Editing a nanobody against PTS fructose transporter subunit IIB

Target, PTS fructose transporter subunit IIB from Fannyhessea vaginae: MKILGITACTAGVAHTYMAQDAIIQEAKRRGFDVKVETQGMMGIENEIESEDLEGAQLLIVAADIGVENMDRFTDIPTYECGTNDVIAHITDIFDAALKLVN

Starting binder, a nanobody (VHH) of 118 residues: QVQLQESGGGLVQPGGSLRLSCIASGRTSGIDAVGWFRQVPGKERTFVSGIDLGNDKTYYVNSVKGRFTISRDRAKNTVYLQMNSLKPEDTAVYYCAADDLSRGEAYWGQGTQVTVSS

Residues are numbered sequentially along each chain, without an antibody numbering scheme. The site centers on a target loop, T10 to V13, and the helix that follows it, which carries A14, H15, Y17, M18, D21 and A22. The target's M42 and I87 lie on the flanks. The nanobody's CDR3 meets the loop and the start of the helix, CDR1 reaches H15 and M18, and CDR2 lies against the helix and I87. Framework residues cover V13, Y17 and M42 and make polar contacts with D21.

Every structure and binding effect here is a computer model's estimate, and none has been measured. Each trial edits the binder's parent sequence, meaning the best design so far, and is compared with it.

Trial 1. In the model, D32→N makes the binder less sticky toward the target. D32, in CDR1, hydrogen-bonds to the target's H15, whereas asparagine only grazes that residue. The two side chains are nearly the same size, which suggests that the charged carboxylate is the better partner for histidine here. The parent sequence keeps D32.

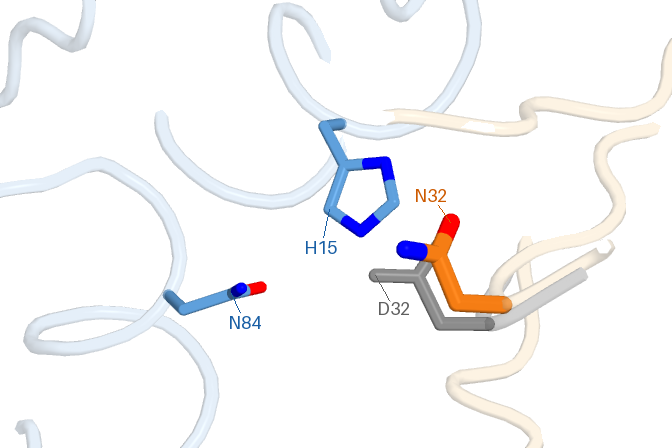
Close-up of D32→N near target H15 and N84, with the old side chain gray, the new one orange and the target's residues blue. In every panel, a dashed line is a polar contact in that particular model; the text goes by what most predictions agree on, which may be fewer bonds.

Trial 2. The modeled complex suggests that D32→L loosens binding greatly. Leucine has no polar group with which to replace the hydrogen bond to target H15, and the variant cannot be placed reliably on the target. A nonpolar side chain seems to suit this spot even less than an amide, and the edit is dropped.

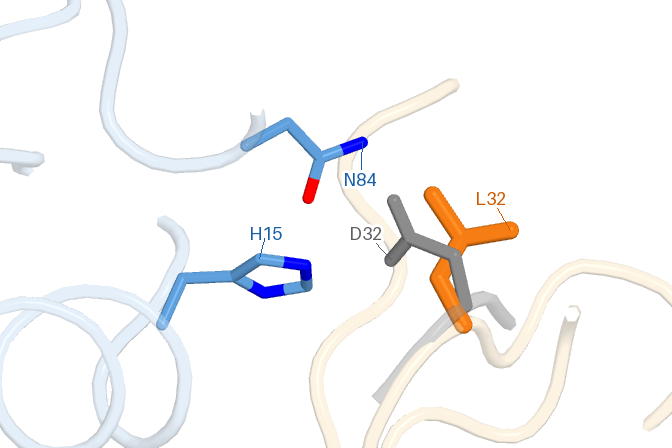
Close-up of D32→L near target H15 and N84.

Trial 3. D99→S probably gives a worse binder, going by the prediction. D99, in CDR3, nestles against target G12 through H15, hydrogen-bonding to the backbone of V13, A14 and H15 and to the H15 side chain. Backbone NH groups at the start of a helix generally welcome a negative charge. Serine is shorter and neutral, and its position is too uncertain to read contacts from. D99 stays.

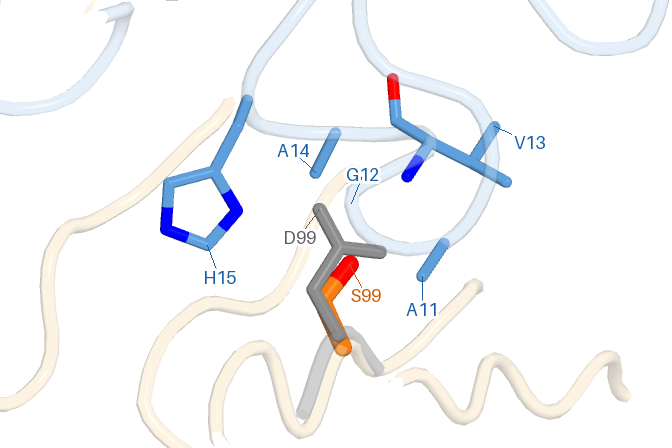
Close-up of D99→S beside target residues A11 through H15.

Trial 4. The A106→N variant may well bind more tightly than the parent sequence, according to the model. A106, in CDR3, rests on target V13 and makes a backbone-to-backbone hydrogen bond with A11. Asparagine keeps the V13 contact, lies against A11 and hydrogen-bonds to the backbone of both T10 and A11. Its amide plausibly satisfies loop backbone groups that a methyl cannot. N106 joins the parent sequence.

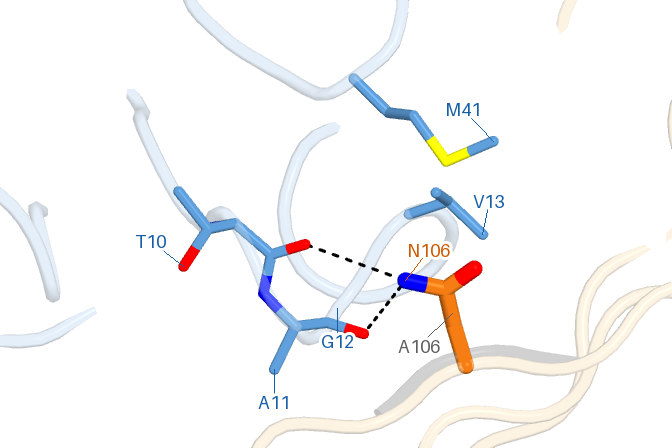
Close-up of A106→N with target residues T10 through V13 and M41.

Trial 5. Should the binder carry G50→D, its predicted affinity falls sharply. G50, in CDR2, only brushes target M18. Aspartate presses against A14 and M18, putting a charge on a nonpolar surface. Meanwhile, binder D52 loses target I87, and binder Y59 loses both its contact with A22 and its hydrogen bond to the I87 backbone. The added side chain appears to displace CDR2, and it is not kept.

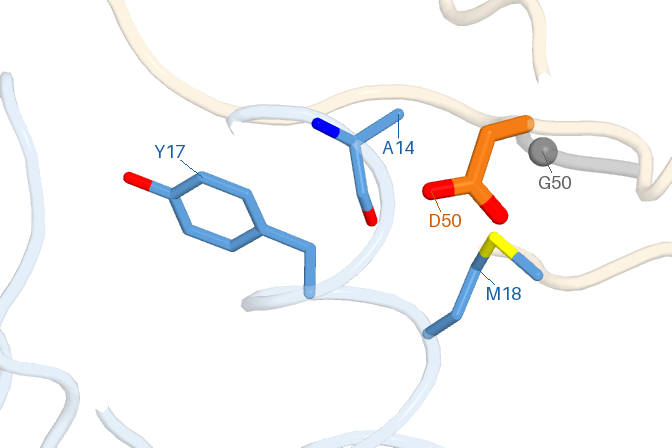
Close-up of G50→D with target A14, Y17 and M18.

Trial 6. The D99→S variant, now made with N106 present, loses affinity in the prediction. Serine scarcely reaches target G12 through H15, and the aspartate's hydrogen bonds are gone. Binder N106 gains contact with G12 and a hydrogen bond to the V13 backbone while giving up the one to T10. That rearrangement evidently does not compensate, so D99 remains.

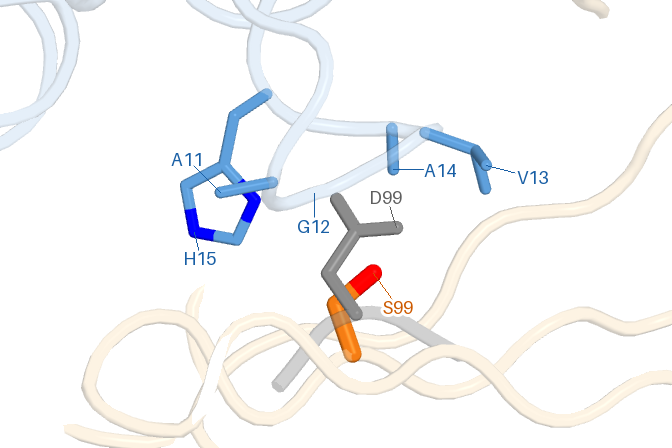
Close-up of D99→S, in the binder carrying N106, beside target residues A11 through H15.

Trial 7. As modeled, D99→Q leaves the binder much less sticky toward the target. Glutamine can form hydrogen bonds, but it is longer than aspartate and uncharged. No trustworthy arrangement of the complex emerges, so we can only infer that polarity alone is not enough at the start of the target helix. The edit is discarded.

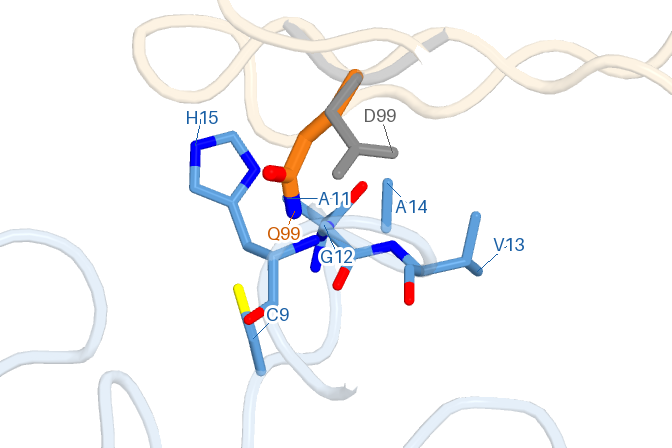
Close-up of D99→Q, laid onto the parent sequence's pose, with target C9 and A11 through H15.

Trial 8. The calculation suggests that G35→L greatly weakens binding. G35, in CDR1, makes only glancing contact with target A14. Leucine might seem a natural partner for that nonpolar residue, but the model finds no dependable way to dock the variant. There may be no room for a branched side chain here, and G35 is retained.

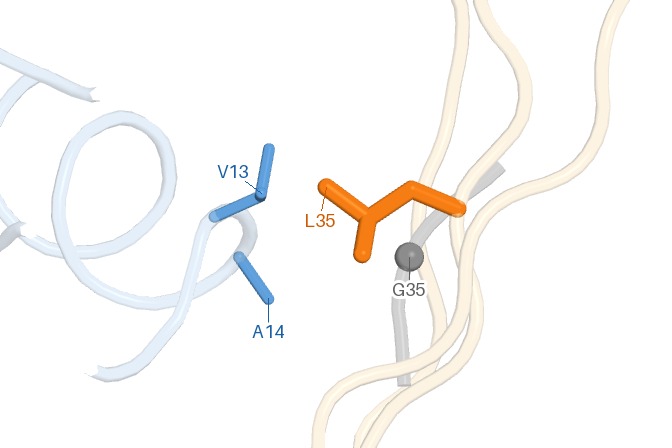
Close-up of G35→L near target V13 and A14.

Trial 9. G35→S is predicted to give a far worse binder. Serine is a much smaller addition near target A14, yet the binding geometry is again unresolved. With leucine and serine both disfavored, this position may need glycine's lack of a side chain or its backbone freedom. The contacts cannot tell these explanations apart. The parent sequence is unchanged.

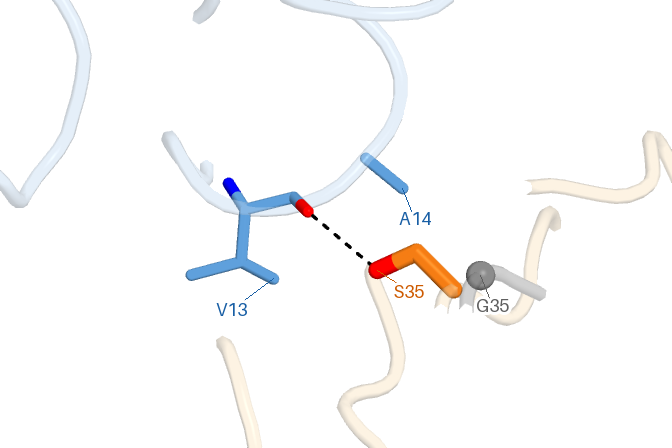
Close-up of G35→S near target V13 and A14.

Trial 10. Taken alone, D99→A is expected to make binding far less tight. Alanine has nothing in its side chain to accept hydrogen bonds from the target's V13 to H15 backbone, and the variant has no reliable placement. The milder penalty for serine may reflect some residual value in a small polar group. Aspartate is kept.

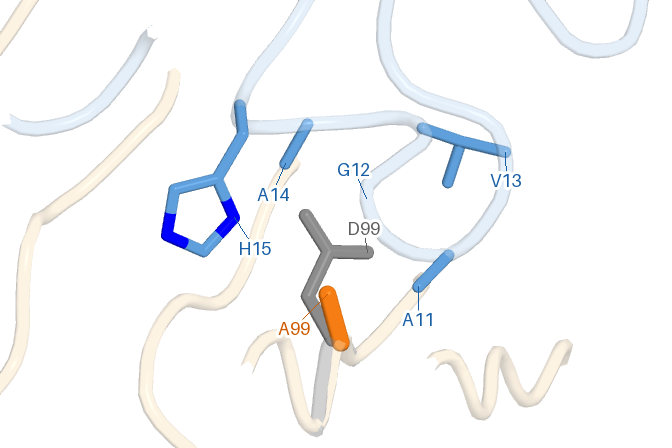
Close-up of D99→A, laid onto the parent sequence's pose, with target residues A11 through H15.

Trial 11. With D99→Y, computed affinity drops steeply. A large, neutral aromatic ring replaces the compact carboxylate that fits against target G12 through H15, and the model cannot settle on a complex. Tyrosine probably supplies neither the shape nor the charge that this niche favors, and it is set aside.

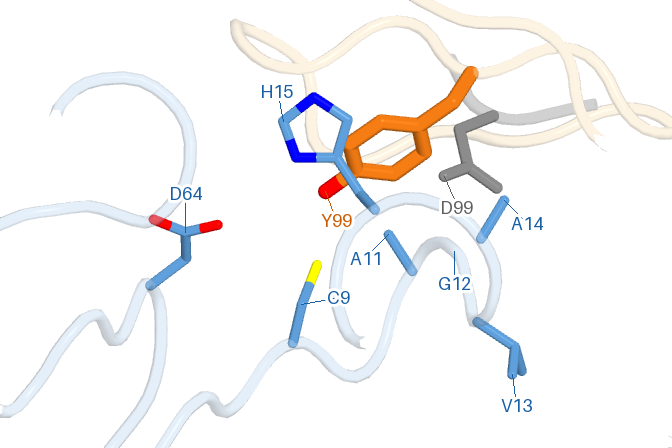
Close-up of D99→Y with target C9, A11 through H15 and D64.

Trial 12. The L101→M variant gains predicted affinity. In CDR3, L101 lies against target A11 and H15. Methionine keeps both contacts and extends to C9, probably because its unbranched, flexible chain can reach farther. The hydrogen bond from binder D32 to target H15 disappears, so that bond seems dispensable in this setting despite the earlier results at position 32. M101 is carried forward alongside N106.

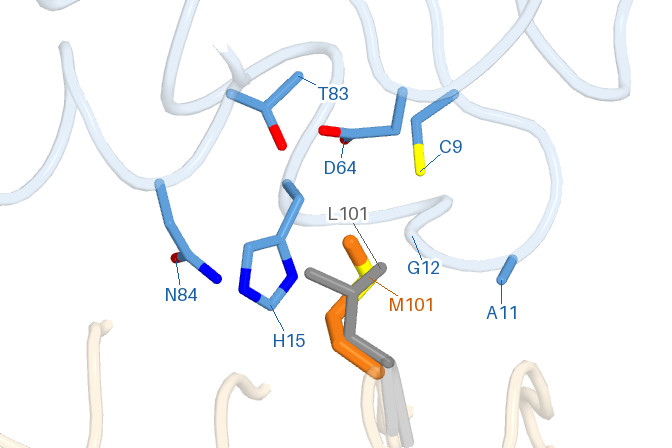
Close-up of L101→M among target residues including C9, A11, H15 and D64.

Trial 13. In the model, G104→F makes the binder about as sticky as before. G104, in CDR3, only skims target A11, while phenylalanine rests on both C9 and A11. The contacts do not explain why this added packing brings no clear benefit, though it shows that touching more of the target need not help. The parent sequence keeps G104.

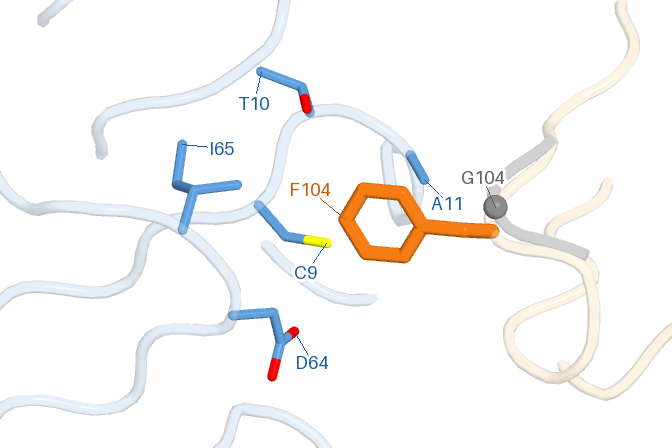
Close-up of G104→F with target C9, T10, A11, D64 and I65.

Trial 14. The modeling indicates that A33→P loosens binding severely. A33, in CDR1, sets its methyl group against target M18. Proline is also nonpolar, but it restricts the backbone and removes its NH group, which could distort CDR1. That remains a guess, because the variant's position on the target is uncertain. A33 stays.

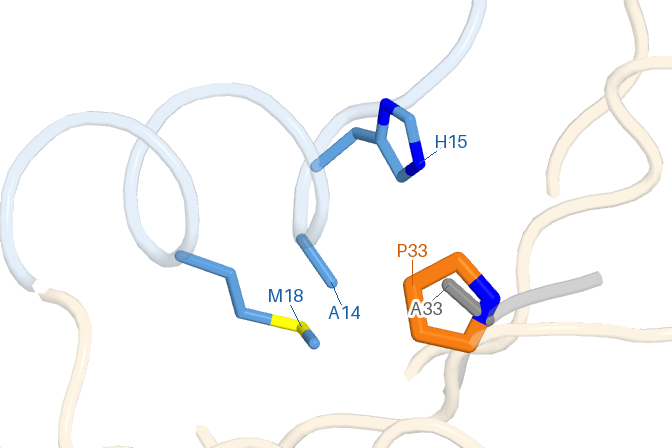
Close-up of A33→P near target A14, H15 and M18.

Trial 15. I51→V is probably a neutral change, by the model's estimate. This CDR2 residue has only marginal contact with target M18, whether it is isoleucine or valine. Removing one carbon while keeping a branched, nonpolar side chain apparently matters little to the interface. The parent sequence retains I51.

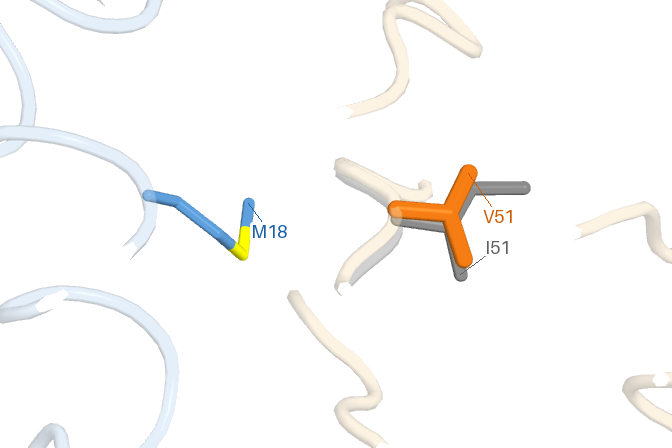
Close-up of I51→V near target M18.

Trial 16. The Y59→F variant is expected to hold the target more tightly than the parent sequence. In CDR2, Y59 spreads its ring across target M18, D21, A22 and I87 and hydrogen-bonds to the I87 backbone. Phenylalanine loses that bond but keeps all the packing, and binder K57 gains a hydrogen bond to the backbone of target A88. Removing the hydroxyl may let CDR2 settle more comfortably. F59 joins M101 and N106 in the parent sequence.

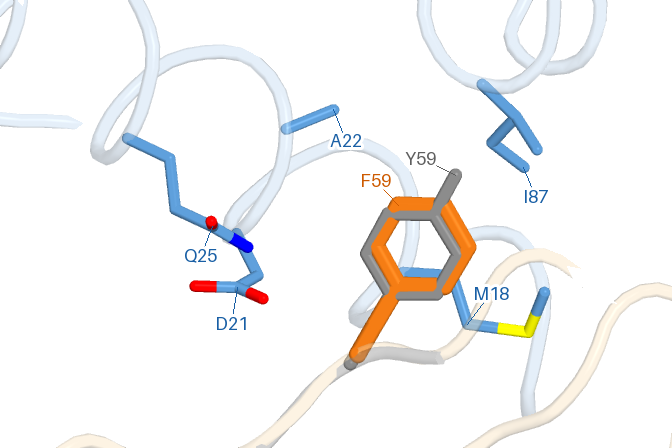
Close-up of Y59→F with target M18, D21, A22, Q25 and I87.

Trial 17. Should the binder carry E105→S, its predicted affinity holds roughly steady. Both glutamate and serine at this CDR3 position hardly meet target A11, so the side chain probably contributes little. Elsewhere, binder E44 no longer sits close to the like-charged target E45, but this brings no evident gain. The edit is not adopted.

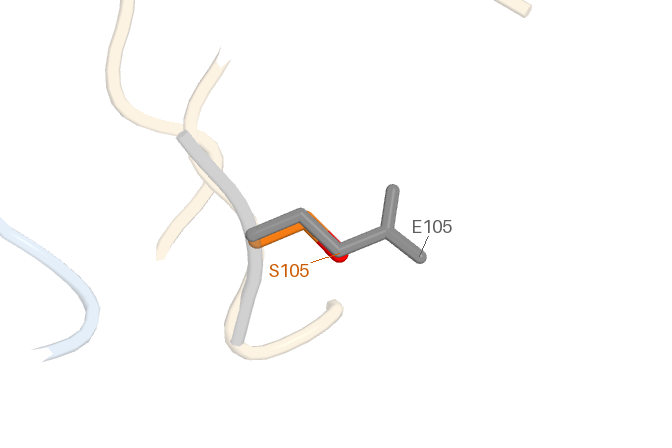
Close-up of E105→S, with no target residue near enough to be drawn.

Trial 18. The D99→H variant loses a great deal of computed affinity. Histidine is bulkier than aspartate and carries no negative charge to offer the target's V13 to H15 backbone. The complex cannot be modeled with confidence, as with most other replacements at this position. The pattern again points to a need for a short, anionic side chain, and D99 remains.

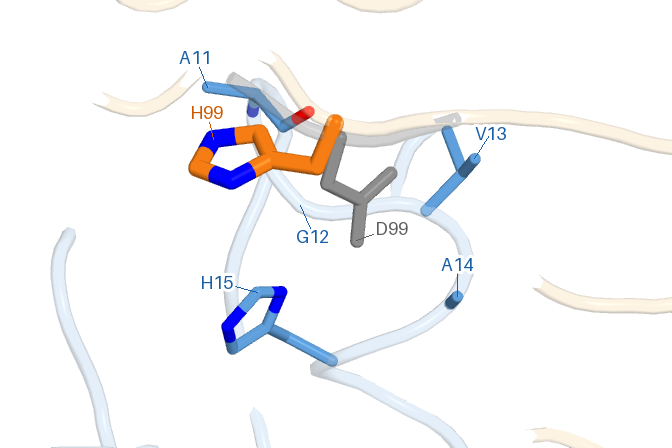
Close-up of D99→H, laid onto the parent sequence's pose, with target residues A11 through H15.

Trial 19. G50→P renders the binder less sticky in the prediction. Proline packs against target M18, which glycine only brushes. Binder D52 also gains M18, binder F59 gains Y17, and binder E44 moves away from target E45. However, framework residues F37 and F47 lose target A14 and M18, respectively. As with aspartate, filling this space seems to disturb neighboring contacts, though the penalty is smaller. G50 is kept.

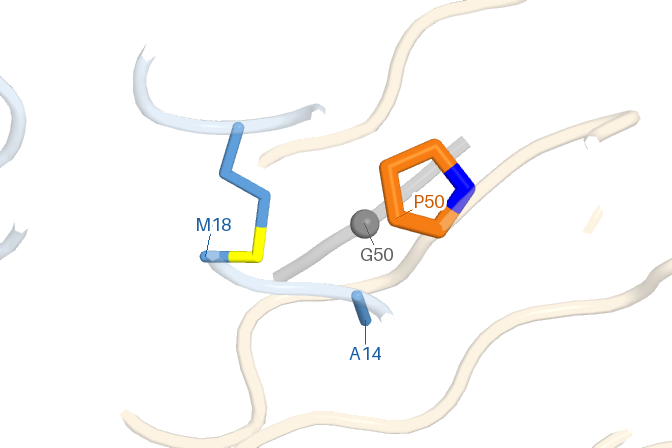
Close-up of G50→P with target A14 and M18.

The best design overall comes from trial 16 and carries Y59→F + L101→M + A106→N. It is predicted to bind far better than the starting nanobody, and its interface is modeled with confidence.

Final sequence: QVQLQESGGGLVQPGGSLRLSCIASGRTSGIDAVGWFRQVPGKERTFVSGIDLGNDKTFYVNSVKGRFTISRDRAKNTVYLQMNSLKPEDTAVYYCAADDMSRGENYWGQGTQVTVSS

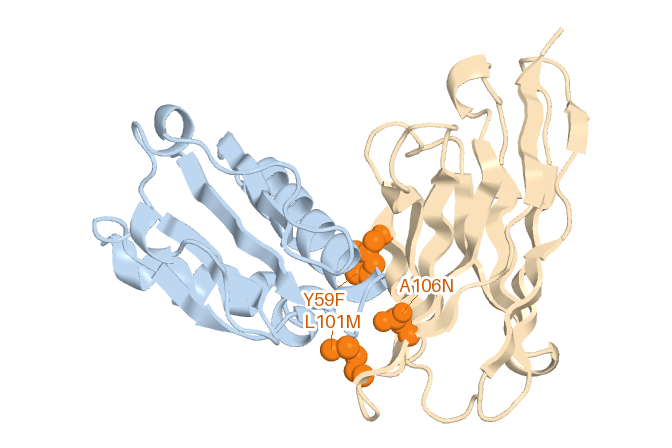
The whole final complex, with the target pale blue, the binder pale orange and the side chains that differ from the start shown as orange spheres.

What does this target want from a binder? The predictions favor, above all, aspartate at binder position 99, facing the backbone of target V13, A14 and H15. Around it they favor asparagine at 106, hydrogen-bonding to the loop backbone at A11, and flexible, nonpolar methionine at 101, which in the final model touches target C9, A11, H15 and D64.

Along the target helix, the predictions favor phenylalanine at binder position 59, over M18, A22 and I87, and alanine at 33, against M18. The binder's F37, F47 and W108 together cover the nonpolar surface of target V13, Y17, M18 and M42, while its Y60 backbone and K65 side chain engage D21. These framework contacts persist from start to finish, though no trial edits them.

The predictions argue against replacing the binder's D99, adding side chains at G35 or G50, or putting proline at 33. They also prefer aspartate to asparagine or leucine at 32, at least in the starting design. The edits tried at 51, 104 and 105 make little predicted difference.